# Side-chain swaps in a nanobody against a PepSY domain protein

The target is a PepSY domain-containing protein from Lachnospiraceae.

Target sequence: MKRNKKRYLTGVLLLILATFIYIEAQPYEVVSSSVFSSSDLTETRLYVIMNTLLPAEEASFAKNVISDYQKINGPRGKASYELRLYRTEVHYKLHIEYTVIVCDADGQVL

Starting nanobody, numbered sequentially along the chain: QVQLVESGGGLVQPGRSLRLSCAASGYTFKFNRMAWYRQAPGKQRELVASIYVNGRSYYADSVKGRFTISRDNGKNTVYLQMNSLKPEDTAVYYCNVGMREYWGQGTQVTVSS

All structures are computed rather than measured, and each change in binding reflects how a prediction rates that variant's interface.

## Trial 1: Y to S at position 58, R to K at position 100

In the starting design, the first parent, Y58 of CDR2 rests against target L41. Binder R100, in CDR3, lies on target F36 and hydrogen-bonds to the backbone of target S37.

The pair is predicted to be severely damaging, and no reliable complex emerges. Serine lacks the ring's surface, and lysine keeps arginine's charge without its flat guanidinium group; either could matter.

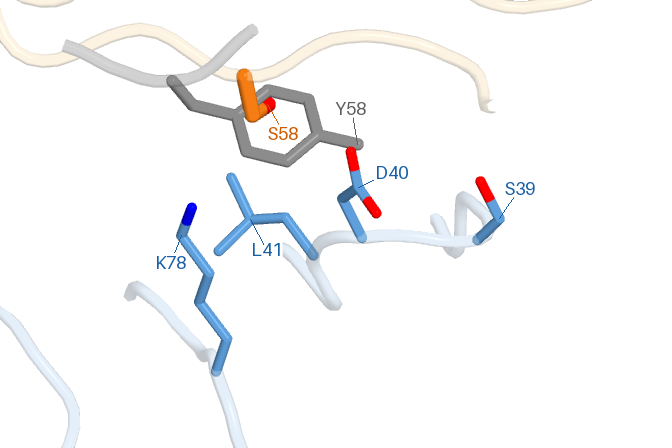
Y to S at position 58 near target D40, L41 and K78, with the old side chain gray, the new one orange and target residues blue. Dashes in these pictures mark polar contacts in a single prediction; the discussion ignores those that don't recur across predictions.

## Trial 2: G to E at position 98, R to D at position 100

Both swaps add acid to CDR3, where binder G98 grazes target E82 and binder R100 meets target F36 and S37.

A large predicted loss follows, leaving the binding mode uncertain. Glutamate may be repelled by target E82, while aspartate cannot reproduce arginine's reach or donate its hydrogen bond.

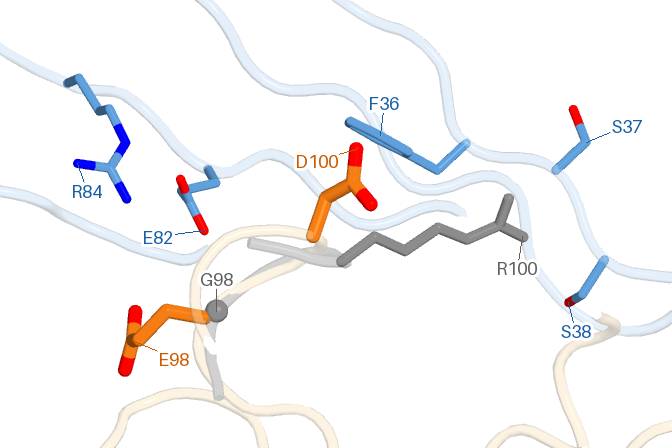
G to E at position 98 and R to D at position 100, with target F36, S37 and E82.

## Trial 3: S to N at position 50, R to V at position 56

In CDR2, binder S50 only brushes target L41. Binder R56 forms a salt bridge with target D104 and leans on target L110.

This combination is predicted to be advantageous and becomes the parent. Binder N50 hydrogen-bonds to target E43, V56 keeps the contact with target L110, and binder Y52 now packs against target S80. The salt bridge appears dispensable, perhaps offset by the amide's new bond.

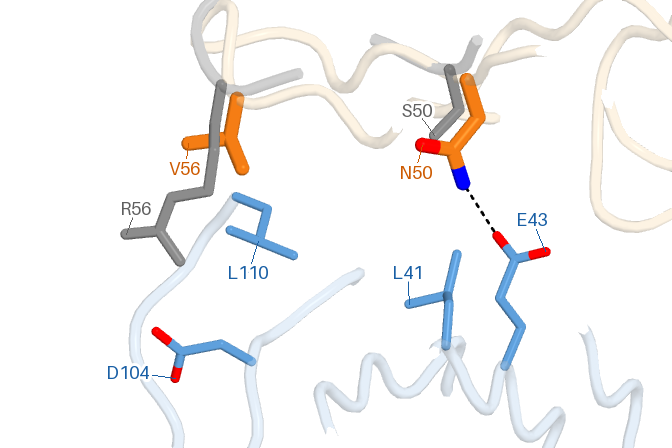
S to N at position 50 and R to V at position 56, with target L41, E43, D104 and L110.

## Trial 4: K to A at position 30, N to S at position 50

Binder K30, in CDR1, makes glancing contact with target E97, and binder N50 bonds to target E43.

The result is a predicted loss. Binder A30 has no lasting partner, and S50 again merely skims target L41. Serine is probably too short to reach target E43, though losing the lysine may contribute.

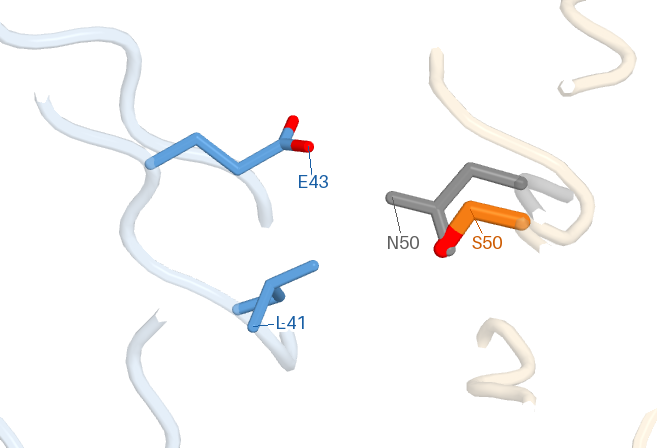
N to S at position 50, with target L41 and E43.

## Trial 5: N to M at position 54, Y to I at position 58

Binder N54, in CDR2, sits against target L110. In this parent, binder Y58 both covers target L41 and hydrogen-bonds to target D40.

These swaps are predicted to be highly damaging. Both new side chains keep the nonpolar contacts, and M54 adds a backbone bond to target L110, but I58 cannot bond to target D40. Target R45 trades its bond to binder M99 for links to binder G98 and E101. The missing hydroxyl or this rearrangement may be responsible.

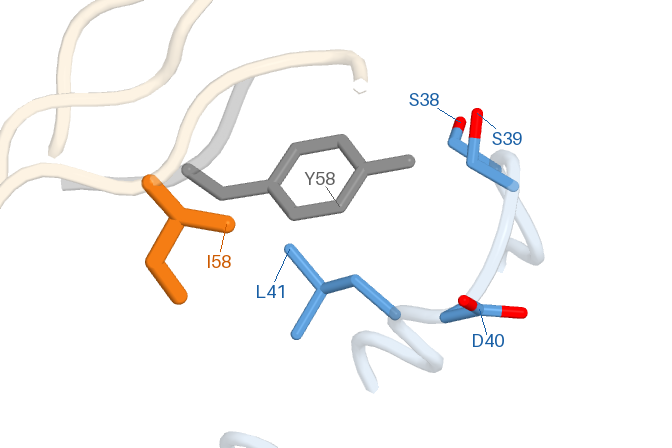
Y to I at position 58, with target S39, D40 and L41.

## Trial 6: Y to R at position 58, G to I at position 98

Binder Y58 engages target D40 and L41, whereas binder G98 has no consistent partner in this parent.

The predicted loss is large, with no dependable placement of the nanobody. Arginine may substitute poorly for a ring on leucine, and a branched residue could strain CDR3 where glycine allows flexibility.

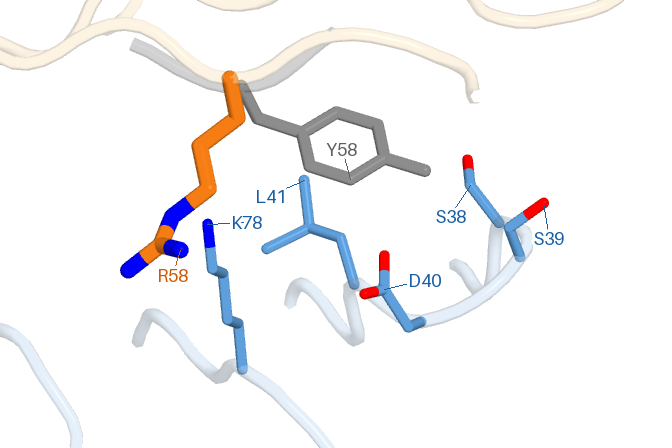
Y to R at position 58, laid onto the parent's pose, with target D40, L41 and K78.

## Trial 7: G to H at position 98, M to Y at position 99

Beside the largely unengaged binder G98, M99 nestles among target F36, E43, Y81 and E82, its backbone bonding to target R45.

Together the swaps are predicted to be strongly damaging. Binder H98 bonds to target R45 and R84, but Y99 loses target Y81 and the backbone bond, and binder E101 loses its salt bridge with target R84. The bulkier pair seems to win new contacts by displacing more useful ones.

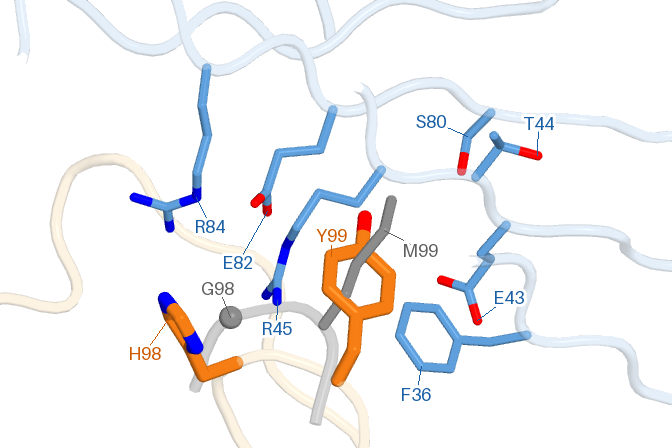
G to H at position 98 and M to Y at position 99, with target F36, R45, E82 and R84.

## Trial 8: R to W at position 33, M to I at position 99

Binder R33, in CDR1, forms a salt bridge with target E43, a residue that binder M99 also touches.

A heavy predicted loss results, and the complex cannot be modelled reliably. Tryptophan removes the positive partner of target E43, a plausible cause, although this trial cannot separate the two swaps.

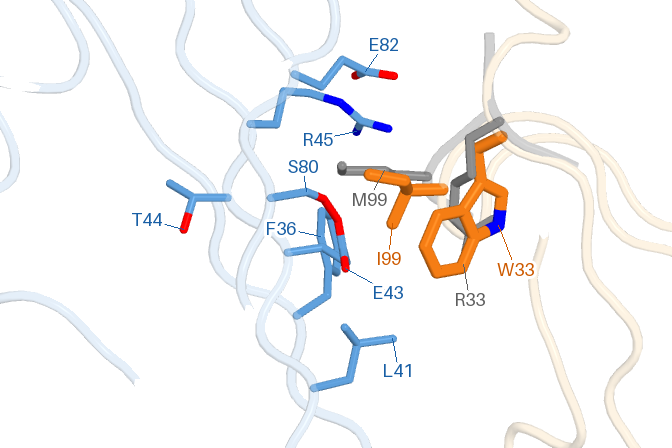
R to W at position 33 and M to I at position 99, with target F36, E43 and E82.

## Trial 9: F to Y at position 31, N to Y at position 50

Binder F31, in CDR1, lightly touches target V100, while binder N50 hydrogen-bonds to target E43.

The two tyrosines are predicted to be very damaging, yielding no convincing arrangement. Position 31 gains only a hydroxyl, so crowding by a ring at position 50 is the likelier, though unproven, explanation.

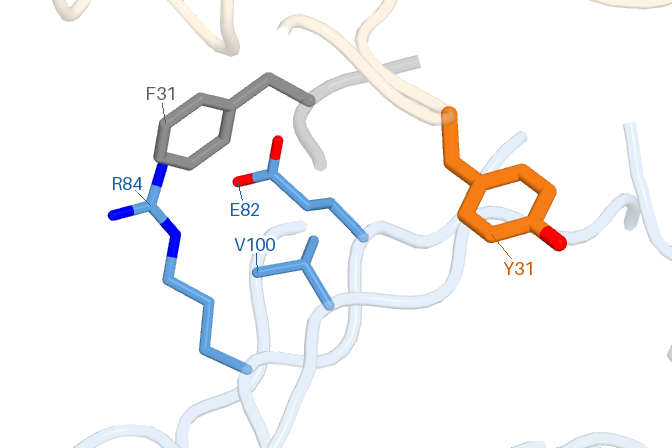
F to Y at position 31, laid onto the parent's pose, with target E82, R84 and V100.

## Trial 10: K to R at position 30, E to Y at position 101

Binder K30 skims target E97, and binder E101, in CDR3, pairs with target R84.

Here there is a predicted loss. Binder R30 finds no stable contact, and Y101 lies against target R45. That packing probably fails to repay the lost salt bridge.

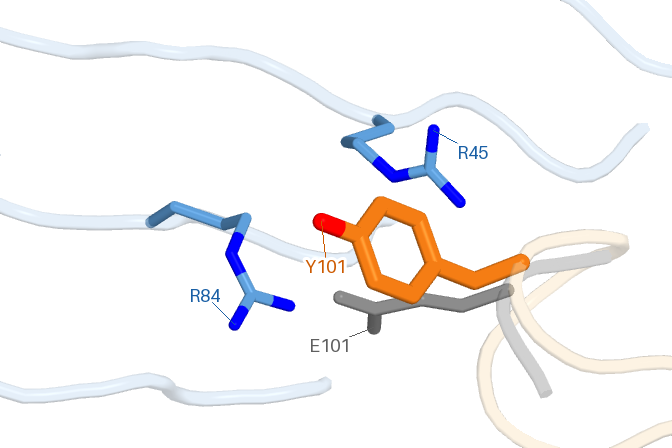
E to Y at position 101, with target R45 and R84.

## Trial 11: N to W at position 32, Y to W at position 52

Binder N32, in CDR1, rests on target V102. Binder Y52, in CDR2, hydrogen-bonds to target E43 and S80 and packs against target S80, V102 and L110.

The double swap is predicted to be severely damaging, with no trustworthy complex. Position 52 loses its bonding hydroxyl, and two indoles may compete for room around target V102.

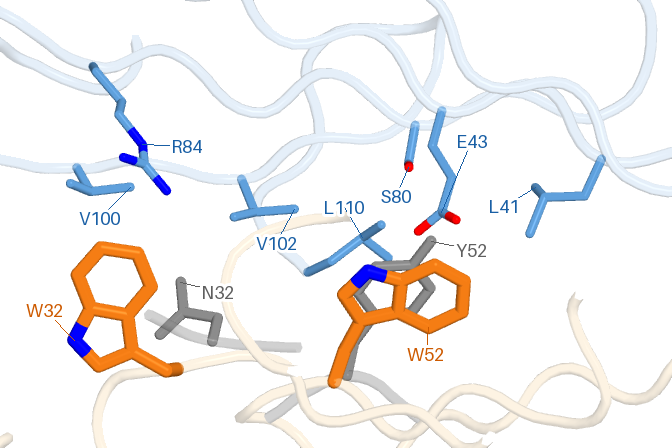
N to W at position 32 and Y to W at position 52, with target E43, S80, V102 and L110.

## Trial 12: F to R at position 29, M to I at position 99

Binder F29, in CDR1, makes no persistent contact. Binder M99 sits among target F36, E43, Y81 and E82.

A predicted gain makes this variant the parent. Binder R29 brushes target E97, T99 and V100, perhaps drawn toward the glutamate. Binder I99 gives up target Y81 but retains the other packing and the backbone bond to target R45. Since isoleucine fits here, suspicion for trial 8 falls on position 33.

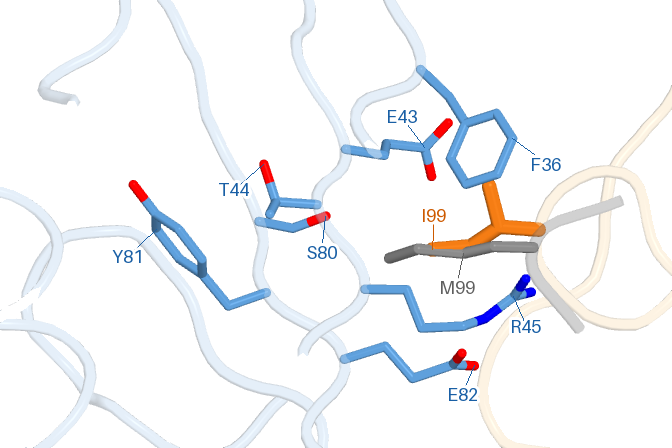
M to I at position 99, with target F36, E43, R45 and E82.

## Trial 13: R to L at position 29, N to D at position 54

Binder R29 lies at the edge of target E97, T99 and V100, and binder N54 contacts target L110.

The outcome is a large predicted loss. Binder L29 loses touch with the target, while D54 stays against target L110. These contacts hardly explain the size of the drop, though both swaps make the binder more negative near an acidic surface.

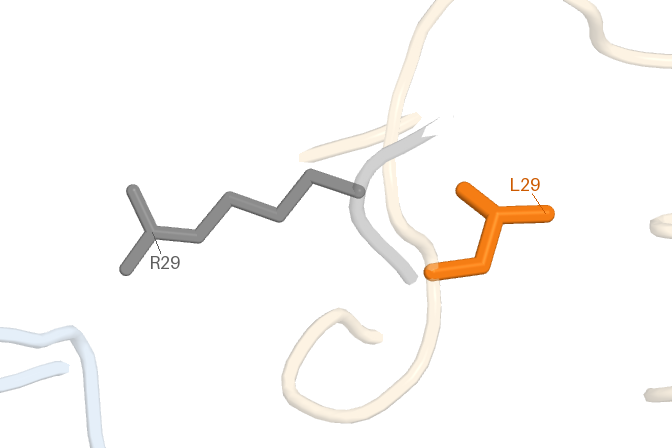
R to L at position 29, with the old binder laid onto the new pose and no target residue close enough to draw.

## Trial 14: N to P at position 32, N to S at position 50

Binder N32 touches target V102 and now bonds to the backbone of target L110. Binder N50 bonds to target E43.

The pair is predicted to be damaging. Binder P32 keeps only the packing, S50 loses target E43, and binder Y52 loses both its bond to target E43 and its packing on target S80. With trial 4, this suggests that N50 supports the polar network.

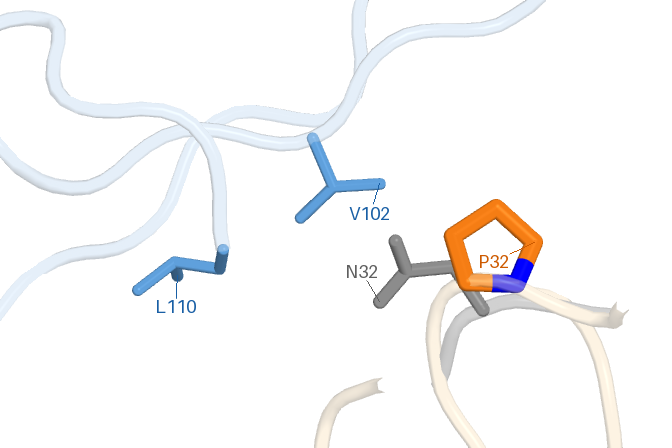
N to P at position 32, with target V102 and L110.

## Trial 15: N to W at position 32, V to L at position 53

Binder N32 meets target V102 and L110, and binder V53, in CDR2, grazes target L110.

These swaps are predicted to be advantageous, giving a new parent. Binder W32 spreads across target V100, I101, V102, V109 and L110 and bonds to the backbone of target V100. Binder L53 remains marginal, while R29 settles on target V100, close to the like-charged target R84. The indole covering a hydrophobic patch probably drives the gain, which suggests that trial 11 suffered from W52, alone or alongside W32.

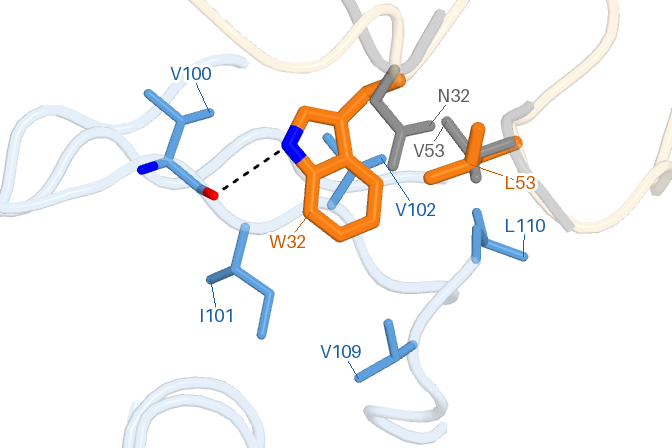
N to W at position 32 and V to L at position 53, with target V100, I101, V102, V109 and L110.

## Trial 16: R to N at position 29, I to N at position 99

Binder R29 now forms a salt bridge with target E97 and rests on target V100. Binder I99 packs against target F36, E43 and E82.

The predicted loss is large. Binder N29 disengages, and N99 keeps the backbone bond to target R45 but exchanges its packing for a hydrogen bond to target E82. Binder R100 also loses its bond to target S37. Small amides apparently cannot replace the charge and nonpolar surface removed.

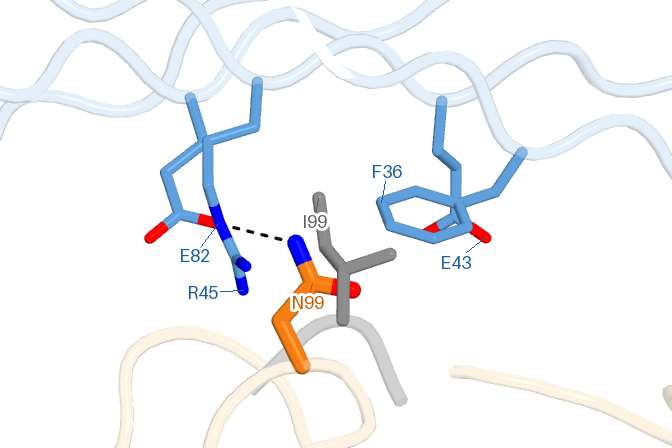
I to N at position 99, with target F36, E43, R45 and E82.

## What the predictions favor

The best design comes from trial 15, with a confidently modelled interface and a large predicted gain over the start. It carries R29, W32, N50, L53, V56 and I99.

Final sequence: QVQLVESGGGLVQPGRSLRLSCAASGYTRKFWRMAWYRQAPGKQRELVANIYLNGVSYYADSVKGRFTISRDNGKNTVYLQMNSLKPEDTAVYYCNVGIREYWGQGTQVTVSS

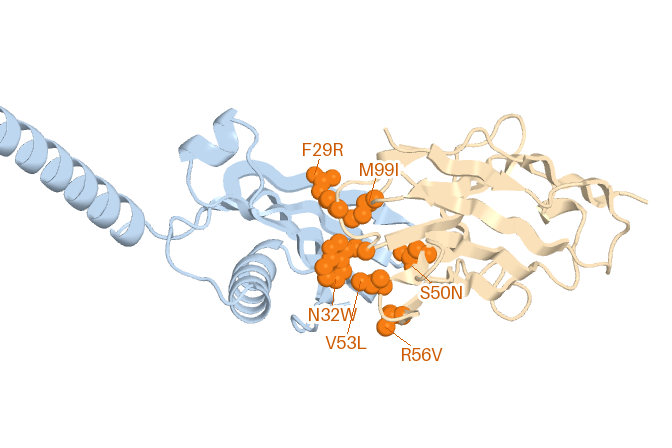
The whole final complex, with the target pale blue, the binder pale orange and side chains that differ from the start as orange spheres.

Because swaps come in pairs, each positional preference is an inference. The predictions favor a large aromatic at binder position 32, covering the target's hydrophobic patch from V100 to L110, and an aliphatic side chain at binder position 99, against target F36. Target E43 is best served by binder R33, N50 and Y52, which supply a positive charge and hydrogen-bond donors.

Around these, the predictions favor binder R29 by target E97, binder Y58 on target L41, binder R100 by target F36 and S37, and binder E101 opposite target R84. A small nonpolar residue suffices at binder position 56.

They disfavor replacing the binder's G98, putting tyrosine or asparagine at position 99, shortening or enlarging N50, and exchanging R33 or Y52 for tryptophan. New contacts seem to help mainly when the established ones around target E43, R45 and R84 survive.